# Nanobody design against a YhcH/YjgK/YiaL family protein

Target, a bacterial YhcH/YjgK/YiaL family protein: MIFSHIAHTAAEHYPPAIANAVAYLQKTDFTALPAGRYEDAETGYVVQILDLYTQAKNTLRPEVHRKNIDVQFLVSGTELIGVAIDNGHNVIEQELLEQRDIIFYQDMEDESWLTMQPGNFAVFFPQDVHRPACINQHPCNIRKVVVKIPLALFIKTNE

Starting nanobody, numbered sequentially along the chain: QVQLQESGGGLVQAGGSLRLSCAASGRTDSISWMGWFRQAPGTEREFVAAIVRNDDETYYADSVKGRFTISIDKAKNTVYLQMNSLKPEDTAVYYCAAIELYDDGFNTEYWGQGTQVTVSS

The two are predicted to dock like this:
Amino acid sequence: MIFSHIAHTAAEHYPPAIANAVAYLQKTDFTALPAGRYEDAETGYVVQILDLYTQAKNTLRPEVHRKNIDVQFLVSGTELIGVAIDNGHNVIEQELLEQRDIIFYQDMEDESWLTMQPGNFAVFFPQDVHRPACINQHPCNIRKVVVKIPLALFIKTNE
Amino acid sequence: QVQLQESGGGLVQAGGSLRLSCAASGRTDSISWMGWFRQAPGTEREFVAAIVRNDDETYYADSVKGRFTISIDKAKNTVYLQMNSLKPEDTAVYYCAAIELYDDGFNTEYWGQGTQVTVSS
Repeated sequence: MIFSHIAHTAAEHYPPAIANAVAYLQKTDFTALPAGRYEDAETGYVVQILDLYTQAKNTLRPEVHRKNIDVQFLVSGTELIGVAIDNGHNVIEQELLEQRDIIFYQDMEDESWLTMQPGNFAVFFPQDVHRPACINQHPCNIRKVVVKIPLALFIKTNE
Repeated sequence: QVQLQESGGGLVQAGGSLRLSCAASGRTDSISWMGWFRQAPGTEREFVAAIVRNDDETYYADSVKGRFTISIDKAKNTVYLQMNSLKPEDTAVYYCAAIELYDDGFNTEYWGQGTQVTVSS
């Protein structure tokens, strides 16, 4: 897992596939784009711009992805993201690997918390369990960006 | 779909009380939380209070904490906002909101038409 801020990071310190996602986030004005699904022309990465309200953590399911690395970037508002290492002990609530590249767990052990403010981004590898969109202090609207990096591309381009 | 019907707004003297109601109808079993926002002329909507349907956990804006109380009658799908010790700065249109459970990076929001609260000094 990586946790950083878009204004206080150096893309050259990351593996190439992640550096490309960070560069895309740095050059794009997400306040000017409507919510929706996009594709970065340079990398071919799928990009989702999401507008949603945060929820209580007990109504949100921990999740993992097996085929993609998630880069989650907060444009506006605030959220908490719960995180833990996938230890093989979590009870699967729902498995949608073929349909959506996602496994939902009922809960997770040893949860740590990221406080996401505008400009923060986090990178979740396939072993990083995460519970996004949790309320920080009180519910608010958030705009967030999710960049999906194919794991196969990440492996292929890693030095 | 969800429809929201607000009631209970009006004119009140500073230091007085009002109780707002918001009745939800339609497919309410997918609602994560309900709450109240307010908007004075020339401002953005601001959060006031919210209640989580599953466990009745409550949230309040700092400006109303200790003066306002949110509650829910789950059998009637109705949320109440008890507003005590009202101040002129509480004058706004109050909107009921219902937010669906998050699914696939998205949650649907429903809004009432708003009810005016006017607090005179």

Every structure and binding outcome here is computed rather than measured.

## The binder loops around target Y53 and Q55

The first variant, L101->V + D104->T + E109->D in the binder's CDR3, comes out behind the starting design in the prediction. V101 packs against target Q55 instead of T59, and D109 still meets target Y53. Neutral T104 cannot keep the salt bridge to target R100, and binder Y102 loses its hold on target L52 and Q55. Either loss could contribute.

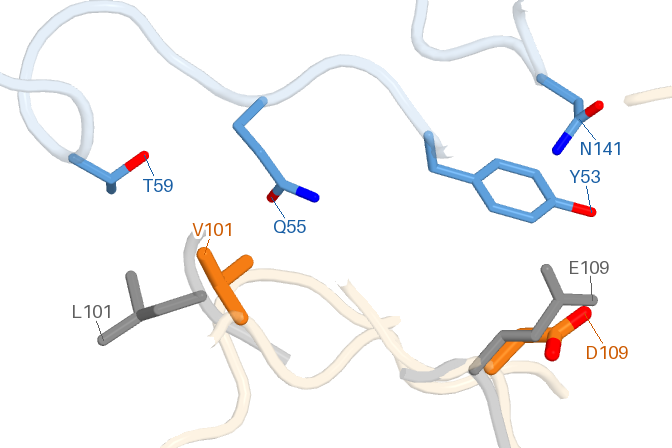
E109->D and L101->V near target Y53, Q55 and T59, with old side chains gray, new ones orange and target residues blue. Only one of the repeated predictions is pictured each time, with dashes for its possible hydrogen bonds; the text goes by what most predictions agree on, which may be fewer bonds.

With S32->D + Y59->N + N107->Y, predicted affinity decreases sharply. No reliable pose emerges, so only the old contacts offer clues. Binder S32 rests against target Q55, and the CDR2 ring of Y59 covers target I135, H138 and P139. Binder N107 hydrogen-bonds to the target's Y53 backbone and Q55, a role a bulky tyrosine may not fill.

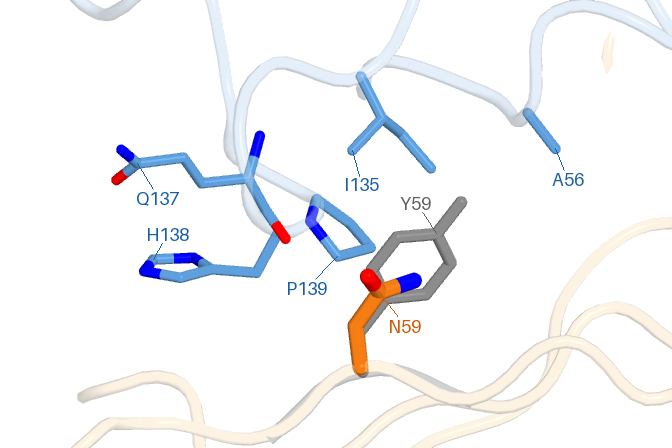
Y59->N near target I135, H138 and P139, with the variant laid onto the earlier pose.

G105->A + N107->I also falls far behind in the prediction, with its placement uncertain. Binder G105 only grazes target L50 and L52. Isoleucine cannot make the side-chain hydrogen bonds of N107, a plausible cause, although alanine could also restrict the loop.

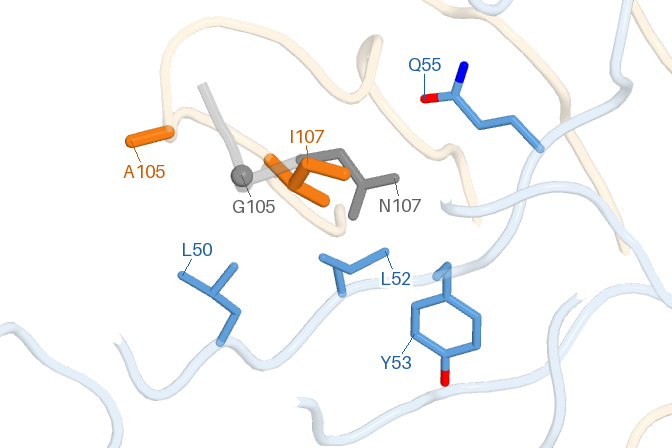
N107->I and G105->A near target L50, L52, Y53 and Q55, overlaid on the earlier pose.

Predicted affinity decreases for E100->Y + Y102->L. Binder Y102 normally lies against target L52 and L60, whereas neither new residue keeps a lasting contact. The bonds from binder D104 to target R100 and binder N107 to target Q55 also disappear, suggesting that the loop shifts.

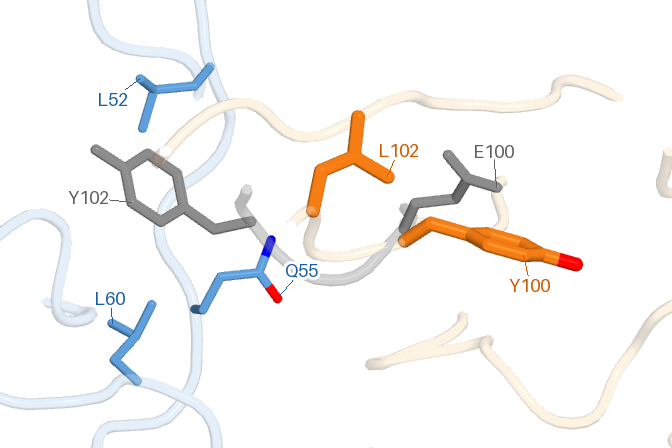
Y102->L and E100->Y near target L52, Q55 and L60.

A50->F + E100->Q + Y102->T brings a large decrease in predicted affinity. The complex cannot be modelled confidently. Small binder A50 sits against target P139, where phenylalanine may not fit, and threonine offers much less packing surface than Y102.

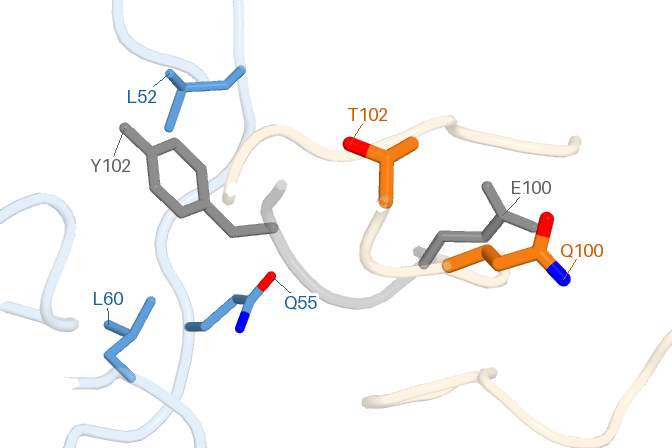
Y102->T and E100->Q near target L52, Q55 and L60, overlaid on the earlier pose.

## CDR3 and the surface around target L50

N54->F + I99->T + G105->W leaves predicted affinity about unchanged. Binder F54 merely brushes the target, while T99 keeps target Y53 and adds a hydrogen bond to Q55. The large W105 ring reaches target L50, Q72, P132, K144 and V146 and hydrogen-bonds to E63. Binder D104 gains a salt bridge to target R61, but binder F37 and Y102 lose contacts, perhaps cancelling the gains.

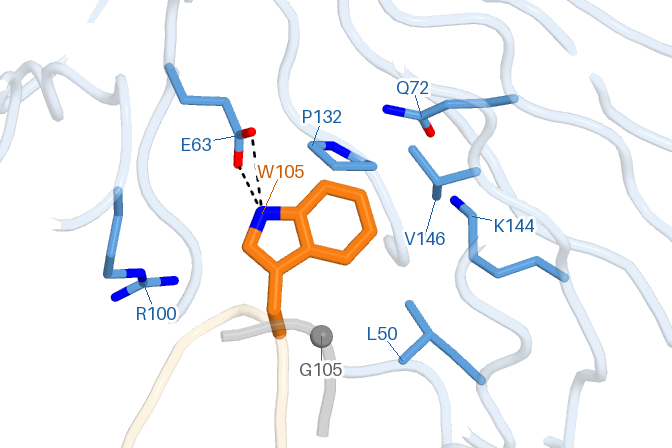
G105->W among target L50, E63, Q72, P132, K144 and V146.

The prediction puts S32->R + D104->R far behind. There is no dependable pose to inspect. Reversing the binder's charge opposite target R100 could turn attraction into repulsion, and a long arginine at binder position 32 could crowd target Q55.

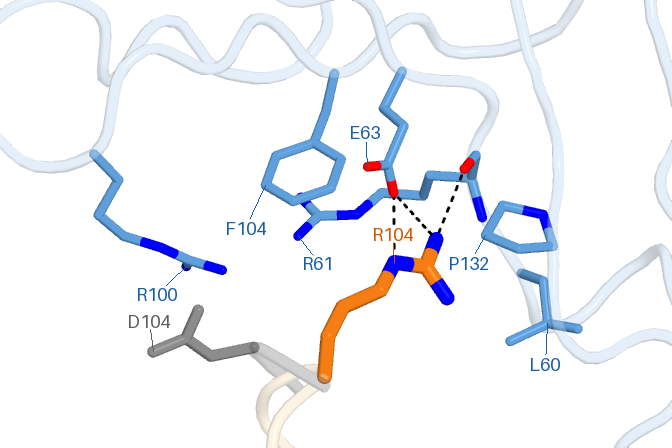
D104->R near target R61, E63, R100 and F104.

E100->D + L101->N + G105->S comes out behind in the prediction. Binder N101 gains a hydrogen bond to the target's T59 backbone, but D100 makes no stable contact and S105 adds little. The likelier costs lie nearby: binder Y102 lets go of target L52, Q55 and L60, and binder D104 approaches the like charge of target E63.

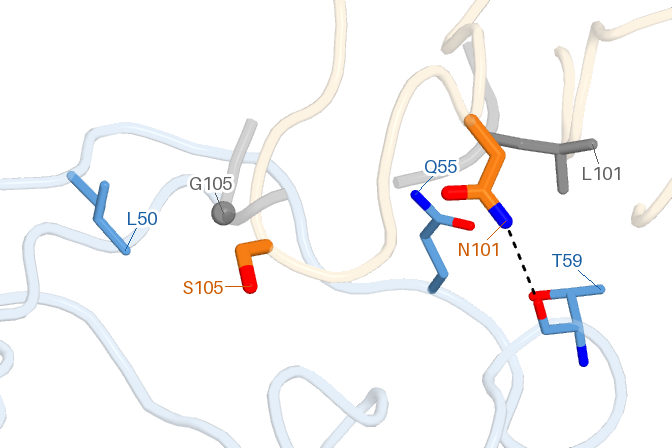
L101->N and G105->S near target L50, Q55 and T59.

For D55->E + I99->V + D103->L, predicted affinity decreases. Binder V99 still packs against target Y53, and L103 gives up only a faint contact with target R100. In CDR2, the longer E55 loses the hydrogen bond to target N58, so reach may matter as much as charge. Binder N107 loses its bond to target Q55, while the binder's E100 backbone gains one.

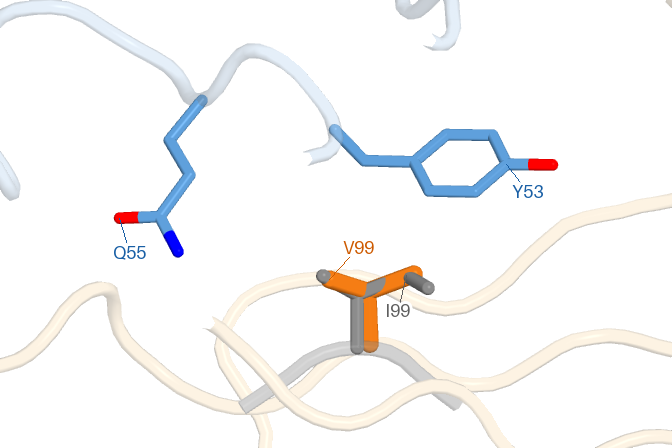
I99->V beside target Y53 and Q55.

Predicted affinity increases with R53->L + G105->L, which becomes the best design so far, with both replacements carried forward. Binder position 53 has no persistent target contact before or after. L105 packs against target G36, R37, Q48 and L50 and forms a backbone hydrogen bond with D51, while binder D104 pairs with target R37. Leucine probably helps by covering surface that glycine leaves bare, though it is not tested alone.

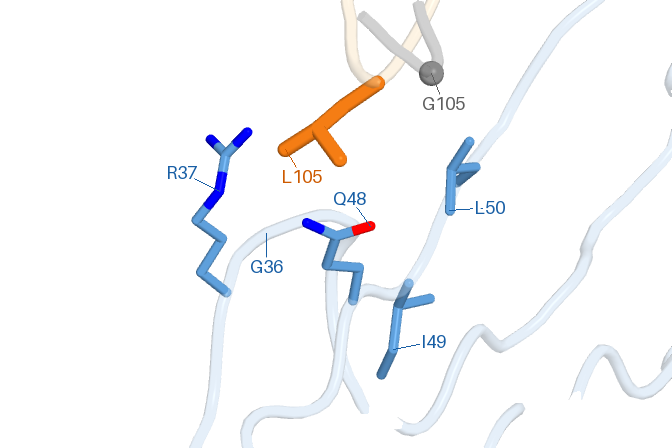
G105->L near target G36, R37, Q48 and L50.

## CDR3 beside target L52, L60 and R61

On this new background, W33->D + D55->Y + N107->W drops far behind in the prediction. Its pose is unreliable. Binder W33 in CDR1 packs against target Y53 and P139 and hydrogen-bonds to the T54 backbone, a combination aspartate is ill suited to supply. The polar anchors at binder D55 and N107 are replaced too, so the cause cannot be singled out.

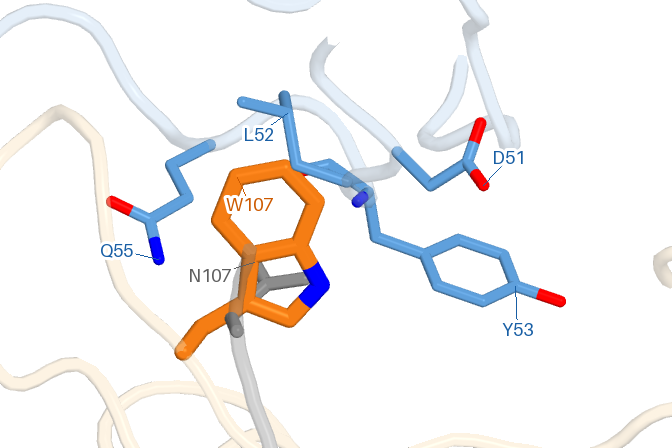
N107->W near target D51, L52, Y53 and Q55, overlaid on the earlier pose.

L101->T + Y102->E + D104->Q decreases predicted affinity. Binder T101 hydrogen-bonds to target Q55, and Q104 trades the salt bridge with target R37 for hydrogen bonds to the target's R61 backbone and E63. However, charged E102 abandons the hydrophobic target pair L52 and L60, and binder L105 loses some packing. These losses may outweigh the new bonds.

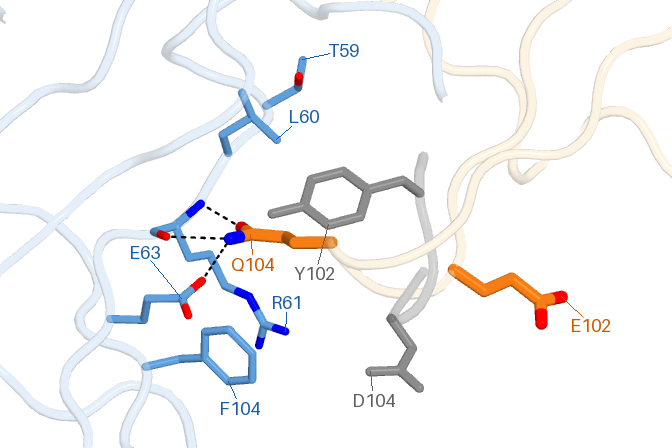
D104->Q and Y102->E near target L60, R61 and E63, with the old binder laid onto the new pose.

A steep decrease in predicted affinity follows D104->N + N107->P. No trustworthy pose results. Binder N104 gives up the charge that pairs with target R37. Proline constrains the backbone and lacks the amide with which binder N107 bonds to target Y53.

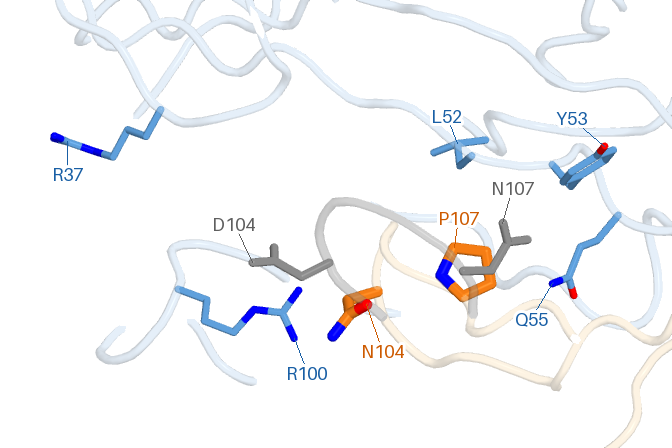
N107->P and D104->N near target R37, L52, Y53 and R100.

N54->E + L105->W comes out behind in the prediction. Binder position 54 stays at the fringe of target N58 and T59. W105 keeps target R37 and Q48 but loses G36, L50 and the D51 backbone bond, and the binder's D104 salt bridge goes too. Leucine seems to fit this arrangement better than the rigid, larger ring.

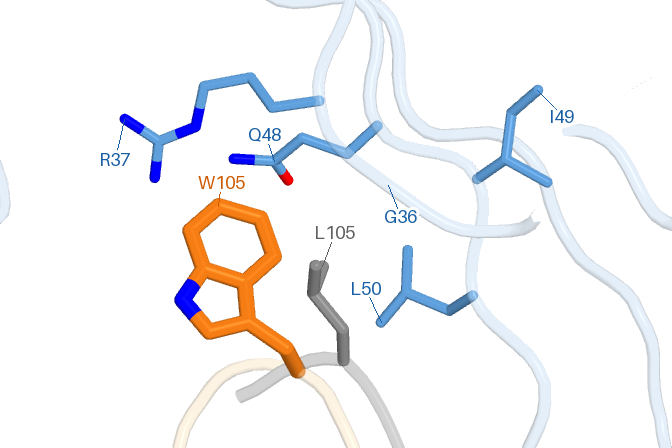
L105->W near target G36, R37, Q48 and L50.

N54->I + D104->N + N107->Q comes out ahead in the prediction, and all three replacements enter the best design so far. Binder I54 remains peripheral. N104 exchanges the salt bridge for packing on target L60 and R61 and hydrogen bonds to the R61 backbone and E63. Binder Q107 preserves the packing on target L52 and Y53 and the Y53 backbone bond. Binder S32 and W33 gain hydrogen bonds to target Q55, although binder Y102 loses its packing. Since N104 is tolerated here, proline is the likelier cause of the earlier drop.

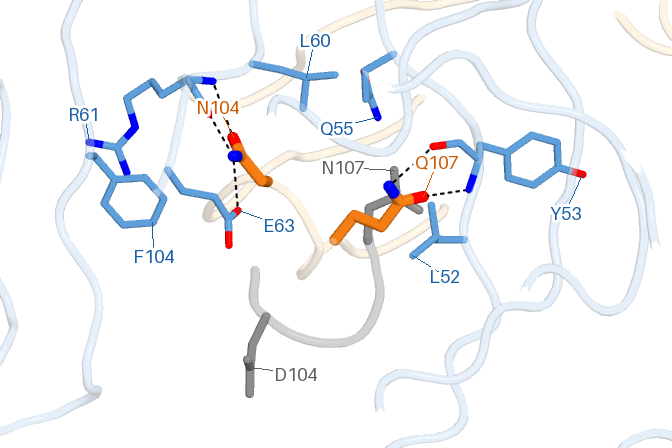
D104->N and N107->Q near target L52, Y53, L60, R61 and E63, with the old binder laid onto the new pose.

## The contacts at target R100, Y53 and P139

Predicted affinity decreases with D103->E + E109->D, although both charges are conserved. Binder position 103 keeps the salt bridge it now makes with target R100, and D109 still touches target Y53. The losses are indirect: framework residues F37 and W111 leave target Y53, and binder L105 leaves target P132. Small changes in side-chain length may shift the packing around them.

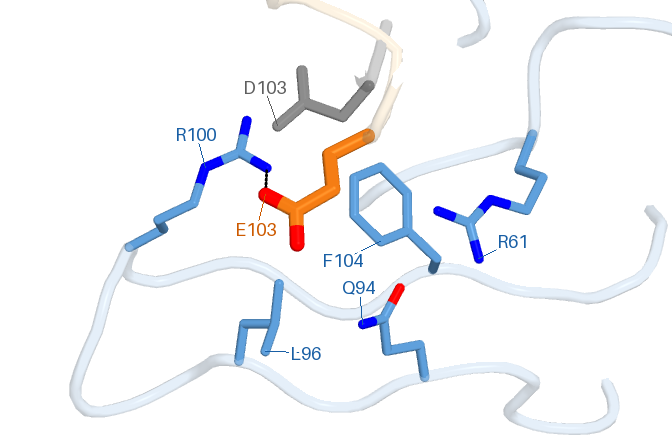
D103->E near target R61, R100 and F104.

Y59->V + F106->I + E109->D lands far behind in the prediction. Binder position 106 has only glancing contacts either way, and D109 retains target Y53. V59 keeps target H138 and P139 but no longer reaches I135 or Q137, and binder A50 loses target P139. The missing tyrosine ring is a reasonable explanation, though not an isolated one.

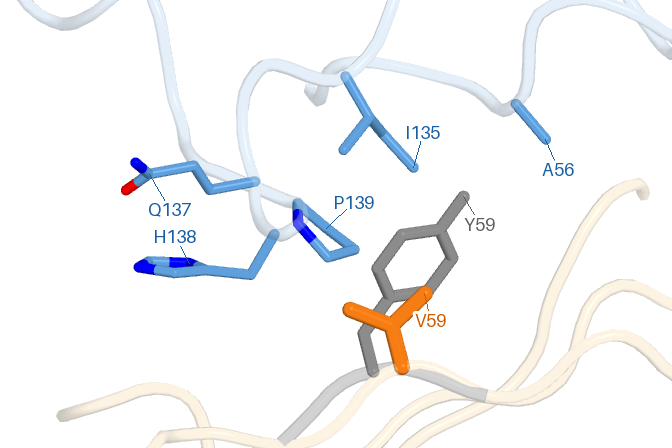
Y59->V near target I135, Q137, H138 and P139.

## What the target wants from a binder

The best design overall carries R53->L + N54->I + D104->N + G105->L + N107->Q. It comes out ahead of the start in the prediction, with a confidently modelled interface.

Final sequence: QVQLQESGGGLVQAGGSLRLSCAASGRTDSISWMGWFRQAPGTEREFVAAIVLIDDETYYADSVKGRFTISIDKAKNTVYLQMNSLKPEDTAVYYCAAIELYDNLFQTEYWGQGTQVTVSS

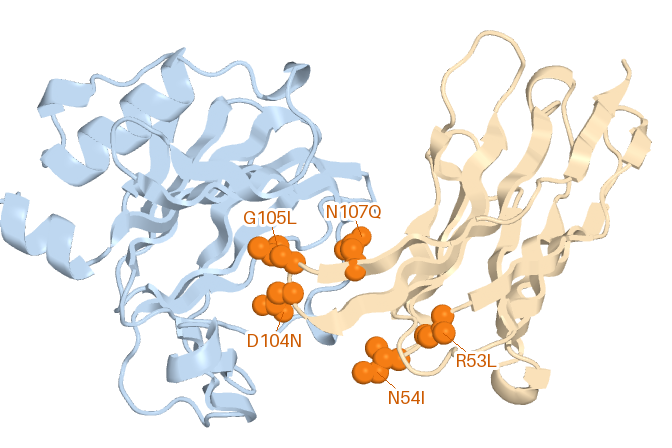
The final complex, with the target pale blue, the binder pale orange and the changed side chains as orange spheres.

The predictions favor close packing around two target patches. Target Y53 is surrounded by binder W33, F37, I99, Q107, E109 and W111. The target loop from I135 to P139 takes the ring of binder Y59, supported by W33, F47 and a small A50.

In CDR3, they favor leucine at 105, finally seated against target L50, L52 and P132, and an amide at 107 that bonds to the target's Y53 backbone. Asparagine at binder 104 suits target R61 and E63. Binder D103 pairs with target R100, binder D55 with target N58, and binder S32 and W33 with target Q55. Binder positions 53 and 54 contribute little direct contact.

The predictions argue against aromatic residues, isoleucine or proline at binder 107, arginine at 104, smaller residues at 59 and aspartate at 109. Every variant replacing binder Y102 also falls behind, even though its packing is absent from the final model. Because replacements always come in groups, these preferences are inferences, and added contacts alone do not guarantee higher predicted affinity.